Mutating a minibinder against mRNA interferase

Target, mRNA interferase: MRRGDVRLTDLEPVRGSKANKRRPAVIVSNDRANETAGRVGRGVVTVVPVTGNIARVFPFQTLLPAELTGLRVDSKAQAEQVRSVTVERVGPLVGRVPPAVLRELDEALRLHLQLQGSRAVADG

Starting minibinder: DKVEIIERFIEIQSGNVTEEMKQKFLKLLNEIERSGGKDEDLKKYFRFLARNLVKSEEDKKEFEKAFKKFEQ

The predicted pose of the binder on its target:
Amino acid sequence: MRRGDVRLTDLEPVRGSKANKRRPAVIVSNDRANETAGRVGRGVVTVVPVTGNIARVFPFQTLLPAELTGLRVDSKAQAEQVRSVTVERVGPLVGRVPPAVLRELDEALRLHLQLQGSRAVADG
Amino acid sequence: DKVEIIERFIEIQSGNVTEEMKQKFLKLLNEIERSGGKDEDLKKYFRFLARNLVKSEEDKKEFEKAFKKFEQ
Repeated sequence: MRRGDVRLTDLEPVRGSKANKRRPAVIVSNDRANETAGRVGRGVVTVVPVTGNIARVFPFQTLLPAELTGLRVDSKAQAEQVRSVTVERVGPLVGRVPPAVLRELDEALRLHLQLQGSRAVADG
Repeated sequence: DKVEIIERFIEIQSGNVTEEMKQKFLKLLNEIERSGGKDEDLKKYFRFLARNLVKSEEDKKEFEKAFKKFEQ
């Protein structure tokens, strides 16, 4: 499991829901954390939900072209819905976000979370 | 030059482009230029975004012609 993977993910059980509640989500946690969670089979990873509804795309959202990601339809990543999920909720790989598009998602996350670039004091 | 050709195309489509999307196009064009045109995924992503602005098949053909010239 790597950063930029698009995986079917159980984002939240909703009472009365059908068995098809899994949605695509982009893995955005760092690869060291992803590797540890995957190896141990326990812990959390951080994901950004994906939807095929691209009628309106806000600045904190990122278009995901089907051609570039391997997704079935052109989609968007909703960085404002970023969340932690237990690694058991993460399912099969259905696509991958290429580096150029992942940089755009990084900026969307930065914008939504009001993060700045590096500062002159301690680069963390 | 090559960047100016694409900027003109974006201006022609200005009625279909938010200021935010225009800034995103300019940022991506600058990144493409900075890579010397070698980042193929970035160029494909730019084409994808631009295609979503152009509604008619005729205008899509005109964009593809302009972008091919840019890539040369």

All structures and outcomes described here were predicted by computation, and none was measured in an experiment.

1. Lys27Arg scored above the starting design and became the baseline. In the binder's second helix, lysine had only grazed target Glu107. Arginine rested against that residue and formed a salt bridge with target Glu104, probably because its longer reach and broad charged tip suited this acidic patch.

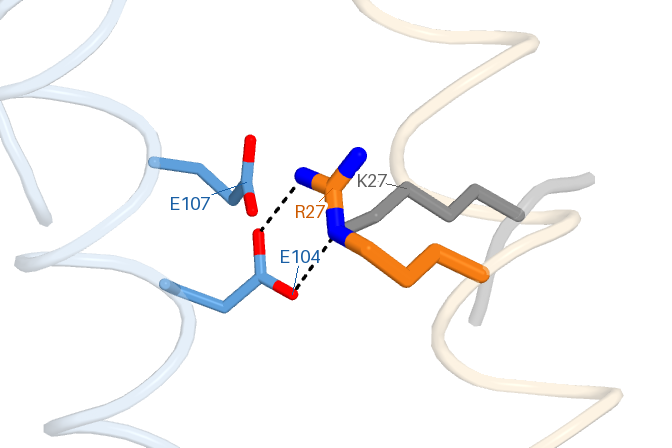
Lys27Arg is shown near target Glu104 and Glu107, with the old side chain gray, the new one orange and target residues blue. In every panel, a dashed line is a polar contact in that particular model; the description keeps to bonds found in a majority of the models.

2. Asn52Gln, in the third helix, left predicted binding about the same and was not kept. The longer glutamine turned a glancing contact with target Leu63 into fuller packing, but this brought no clear benefit.

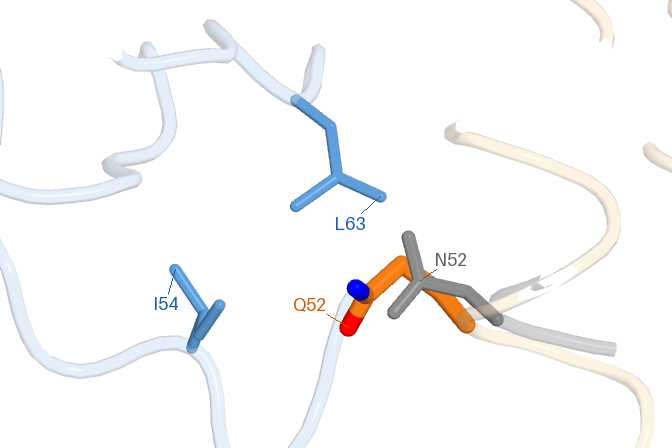
Asn52Gln is shown with target Ile54 and Leu63.

3. Arg27Trp was computed to be strongly unfavorable. Arginine had paired with target Glu104 and lain against Glu107, whereas the mutant could not be placed reliably. A bulky, neutral ring cannot form that salt bridge, which may explain the drop.

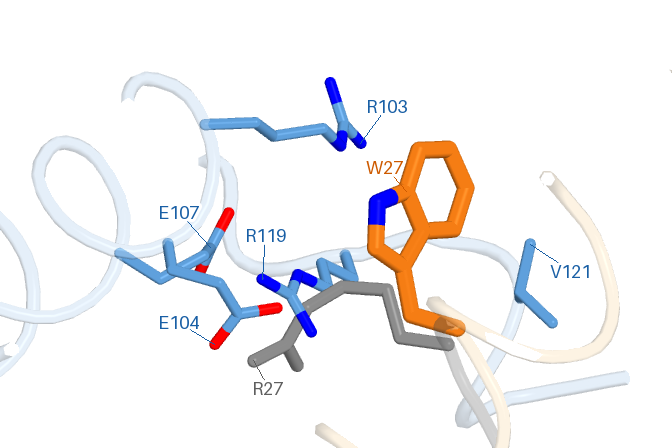
Arg27Trp is shown with target Arg103, Glu104, Glu107, Arg119 and Val121.

4. With Tyr45Leu, in the third helix, the modelled interaction got weaker. Leucine still touched target Pro65, Val101 and Glu104, but lost tyrosine's contact with Leu68 and its hydrogen bond to the Leu63 backbone. New contacts elsewhere, including hydrogen bonds from binder Lys24 and Asn52 to the target backbone, did not compensate. Hydrophobicity alone apparently could not replace the ring and its hydroxyl.

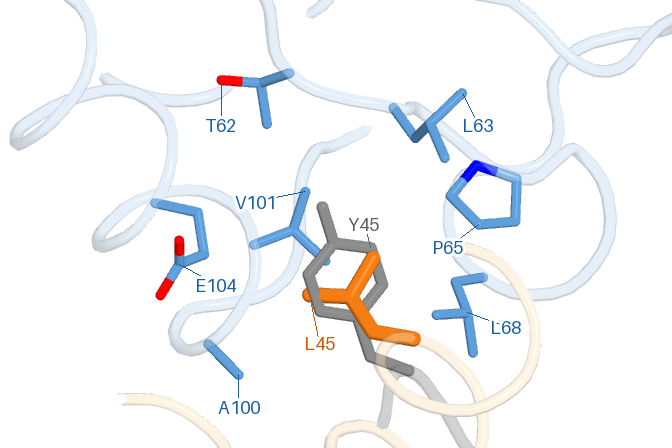
Tyr45Leu is shown among target residues including Leu63, Pro65, Leu68, Val101 and Glu104.

5. Tyr45Glu scored far below the baseline, and no dependable bound structure emerged. Tyrosine had covered a largely nonpolar target surface beside Glu104. A carboxylate there would probably be costly to bury and be repelled by that acidic neighbor.

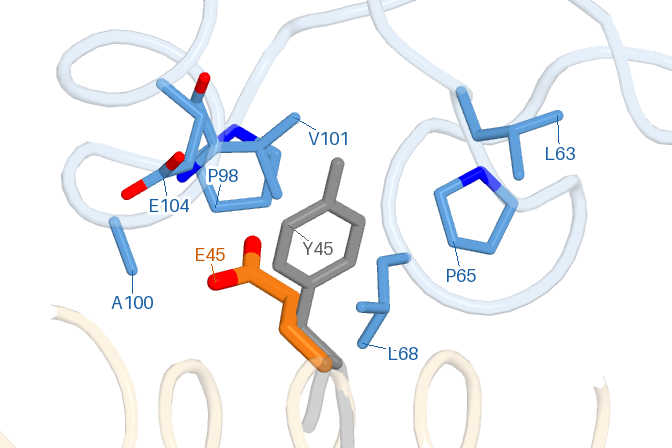
Tyr45Glu is laid onto the earlier design's pose, near target Leu63, Pro65, Leu68, Val101 and Glu104.

6. The Arg27Pro mutant was predicted to bind much more weakly. Its position on the target was uncertain. Proline cannot reproduce arginine's salt bridge to target Glu104, and because it lacks a backbone amide hydrogen, it may also have disrupted the second helix.

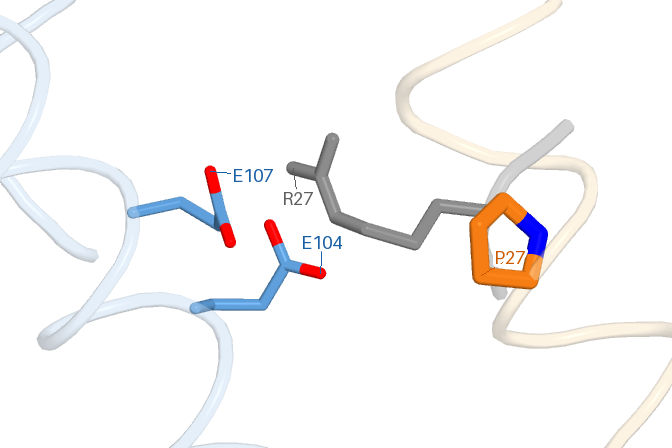
Arg27Pro is shown with target Glu104 and Glu107.

7. Tyr45Arg scored far below the baseline and gave no trustworthy binding geometry. Although arginine could in principle pair with target Glu104, it was probably a poor substitute for a ring lying on Pro65, Leu68 and Val101. Both charged replacements fared worse than leucine, suggesting that this site mainly needed nonpolar packing.

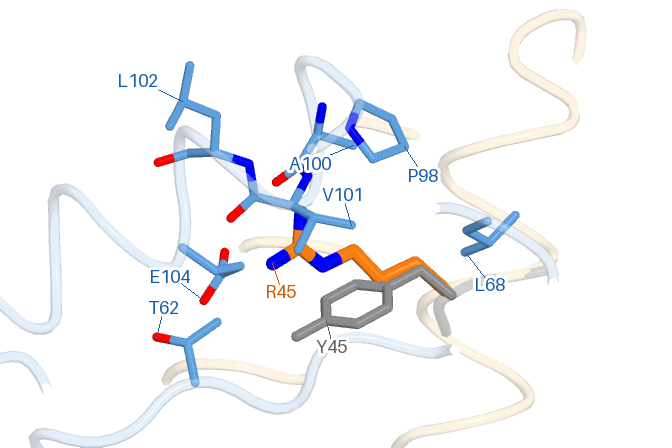
Tyr45Arg is laid onto the earlier design's pose, near target residues including Leu68, Val101 and Glu104.

8. Gln23Lys scored level with the baseline and was set aside. Neither side chain at this second-helix position made lasting contact with the target, so the added charge had no evident partner.

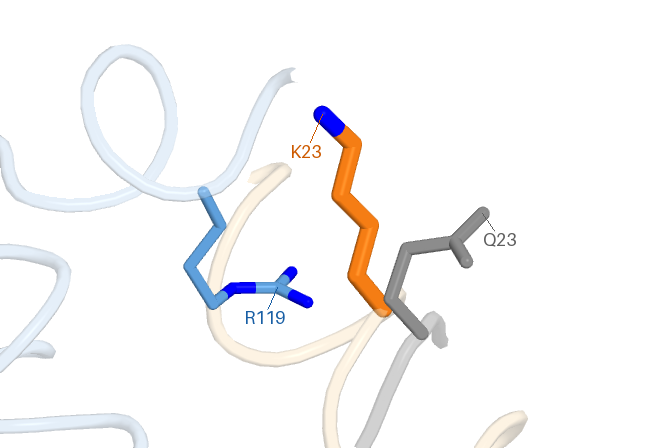
Gln23Lys is shown with target Arg119.

9. Leu28Ile, also in the second helix, was computed to be roughly neutral, and leucine stayed. Both isomers lay against target Glu104, so moving the side chain's branch point seemed to matter little in this arrangement.

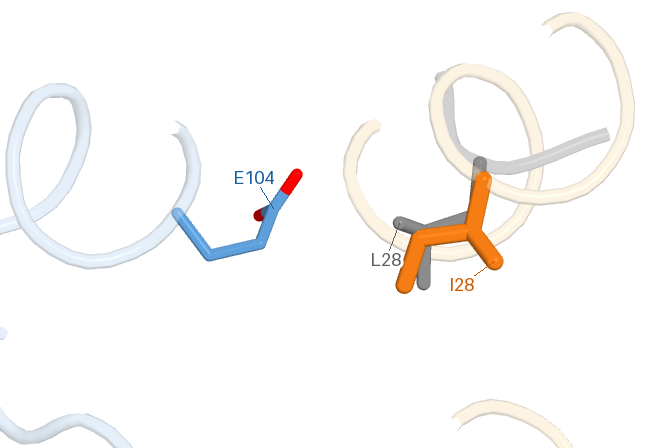
Leu28Ile is shown with target Glu104.

10. Ser35Asp was predicted to bind much more tightly and joined Lys27Arg in the baseline. Serine, late in the second helix, had no stable target partner. Aspartate formed a salt bridge with target Arg103 and a hydrogen bond to the Ala100 backbone. The binder also shifted, bringing its Met21 onto target Val57 and Leu63, and its Lys24 onto Val57. In exchange, binder Arg27 left target Glu107, binder Leu28 left target Glu104, and binder Lys44 lost a salt bridge to target Glu67. The gain likely reflected both the new polar anchor and the repositioning.

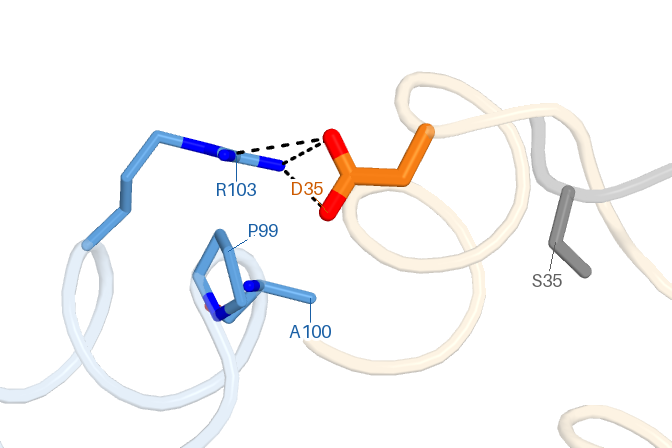
Ser35Asp is shown with target Pro99, Ala100 and Arg103, with the old binder laid onto the new pose.

11. Asp41Ile, in the third helix, made the modelled interaction much weaker. Aspartate had only brushed target Leu68, while isoleucine packed against Leu68 and Pro98. However, the binder moved, separating its Met21 from target Val57 and Leu63, and its Lys24 from Val57. Those losses apparently outweighed the contacts gained here and elsewhere.

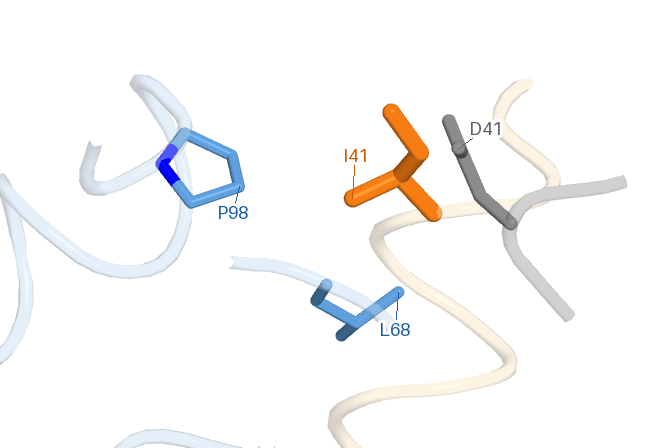
Asp41Ile is shown with target Leu68 and Pro98.

12. Glu20Met scored far below the baseline. Early in the second helix, methionine kept glutamate's contact with target Pro59 and added Leu111. The binder shifted, and its Tyr45 regained a hydrogen bond to the target Leu63 backbone that the baseline no longer had. Yet binder Met21 and Lys24 lost their packing around target Val57, which seemed to matter more.

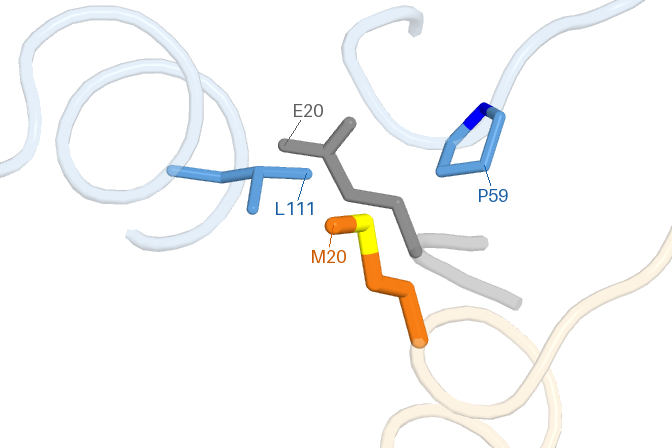
Glu20Met is shown with target Pro59 and Leu111, with the old binder laid onto the new pose.

13. Ala50Gly was computed to be highly unfavorable. Neither residue consistently touched the target, so direct contacts did not explain the result. Flexible glycine may have destabilized the third helix. The binder did settle differently, again losing the packing of its Met21 and Lys24 on target Val57.

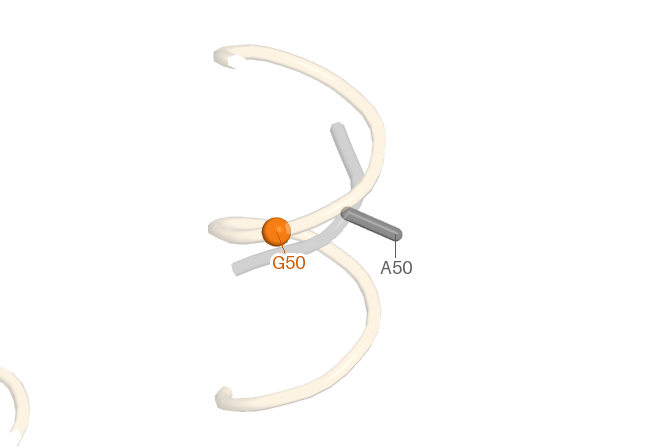
Ala50Gly is shown with the old binder laid onto the new pose and no target residue close enough to draw.

14. Asp1Ser made no appreciable difference to predicted binding and was not carried forward. This position lay in the binder's N-terminal loop, where neither residue engaged the target.

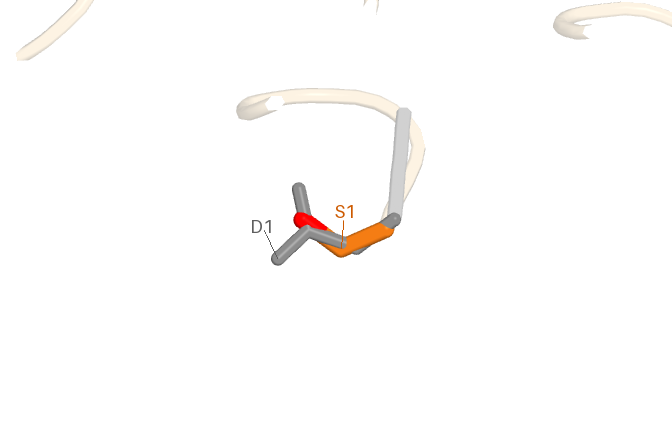
Asp1Ser is shown with no target residue close enough to draw.

15. With Lys44Phe, in the third helix, the binder was predicted to bind far more weakly. Phenylalanine retained lysine's contacts with target Glu67 and Leu68 and added Pro65. In the accompanying shift, binder Met21 left target Leu63, and binder Lys24 lost both its packing on target Val57 and its hydrogen bond to the Phe58 backbone. Extra hydrophobic contact on the third helix again seemed to come at the second helix's expense.

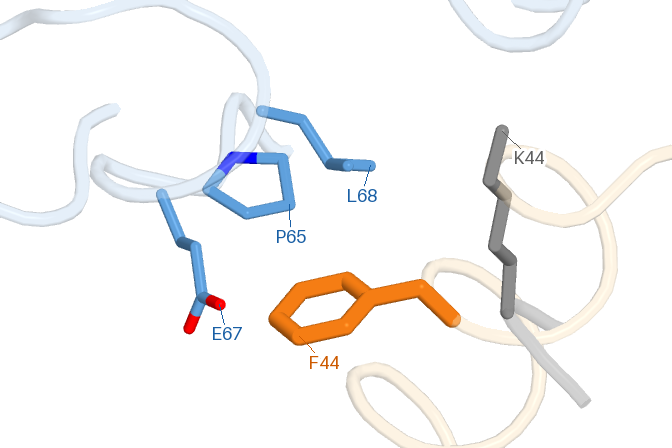
Lys44Phe is shown with target Pro65, Glu67 and Leu68, with the old binder laid onto the new pose.

16. Glu19Pro scored about the same as the baseline and was not adopted. Neither residue held a target contact. Unlike position 27, this site lay near the start of the second helix, where proline is generally easier to accommodate.

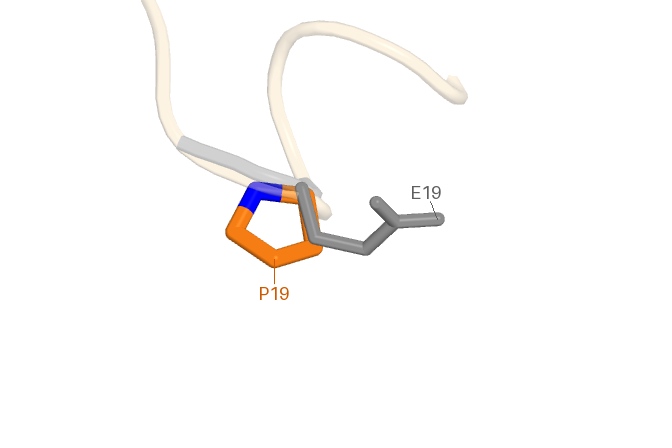
Glu19Pro is shown with no target residue near enough to include.

17. Glu31Lys, in the second helix, greatly weakened the modelled interaction. Glutamate had sat near the like charge of target Glu104, but had also formed salt bridges with Arg103 and Arg119. Lysine paired with Glu104, gave up those bridges and put a positive charge beside Arg103. The binder shifted too, and its Met21 and Lys24 came off target Val57. Relieving one repulsion appeared to cost more than it returned.

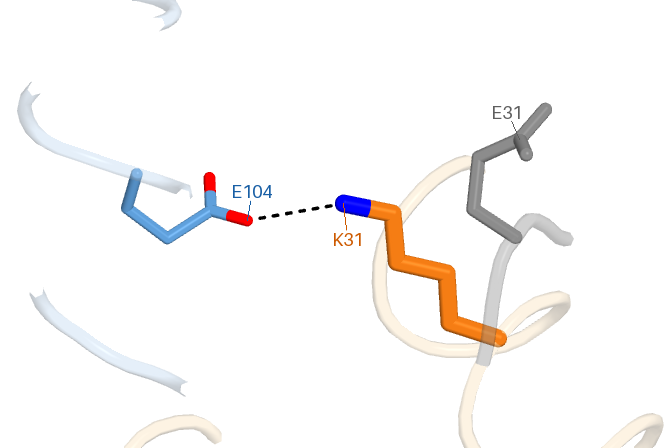
Glu31Lys is shown with target Glu104, with the old binder laid onto the new pose.

18. Glu20Gln was computed to be about neutral, so glutamate remained. Glutamine kept the contact with target Pro59, added Phe58 and hydrogen-bonded to the Val57 backbone, without a clear net gain. Unlike methionine, this close polar relative left the binder in place, which may be why it was tolerated.

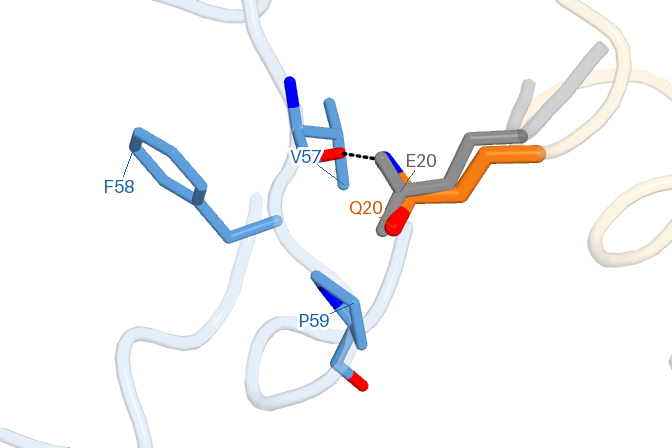
Glu20Gln is shown with target Val57, Phe58 and Pro59.

19. Asp41Trp scored far below the baseline. Aspartate had just skimmed target Leu68, and with tryptophan no convincing complex was predicted. Together with Asp41Ile, this suggested that larger hydrophobic residues here interfered with the binder's favored placement.

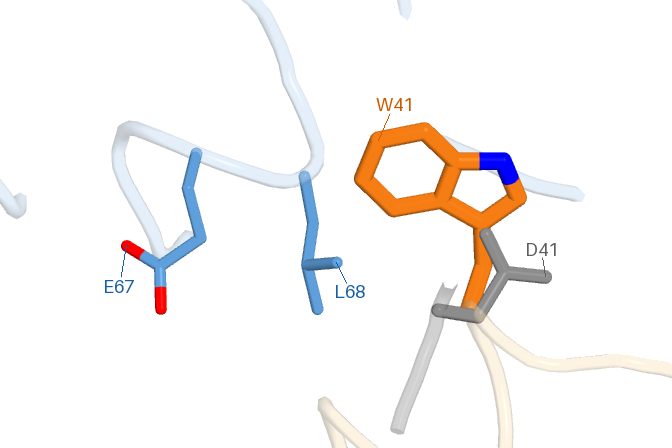
Asp41Trp is shown with target Glu67 and Leu68.

The best design was Lys27Arg/Ser35Asp, which scored far above the start and had a confidently predicted interface.

Final sequence: DKVEIIERFIEIQSGNVTEEMKQKFLRLLNEIERDGGKDEDLKKYFRFLARNLVKSEEDKKEFEKAFKKFEQ

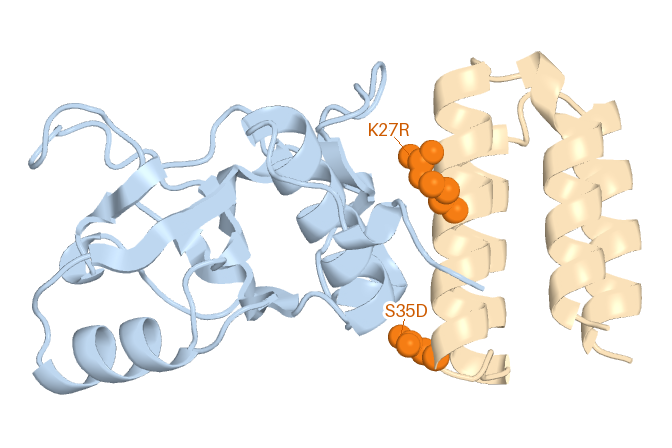
The final complex is shown with the target pale blue, the binder pale orange and the side chains of Lys27Arg/Ser35Asp as orange spheres.

For this target, the predictions favored a second helix with charges matched to their local partners: arginine at binder position 27 for target Glu104, glutamate at 31 for target Arg103 and Arg119, and aspartate at 35 for target Arg103 and the Ala100 backbone. They also favored a placement in which binder Met21 covered target Val57 and Leu63, while binder Lys24 lay on Val57 and hydrogen-bonded to the backbone of target Phe58, Pro59 and Gln61. Neither binder residue was mutated, so their importance was inferred from the mutants that displaced them.

The target's nonpolar surface around Leu63, Pro65 and Leu68 was met by binder Phe25, Leu28, Tyr45 and Phe48, with tyrosine preferred over every replacement tried at 45. The predictions argued against a charge at binder position 45, tryptophan or proline at 27, charge reversal at 31 and glycine at 50. They also disfavored the hydrophobic replacements tried at 20, 41 and 44, where any added local contact came with lost packing elsewhere in the interface.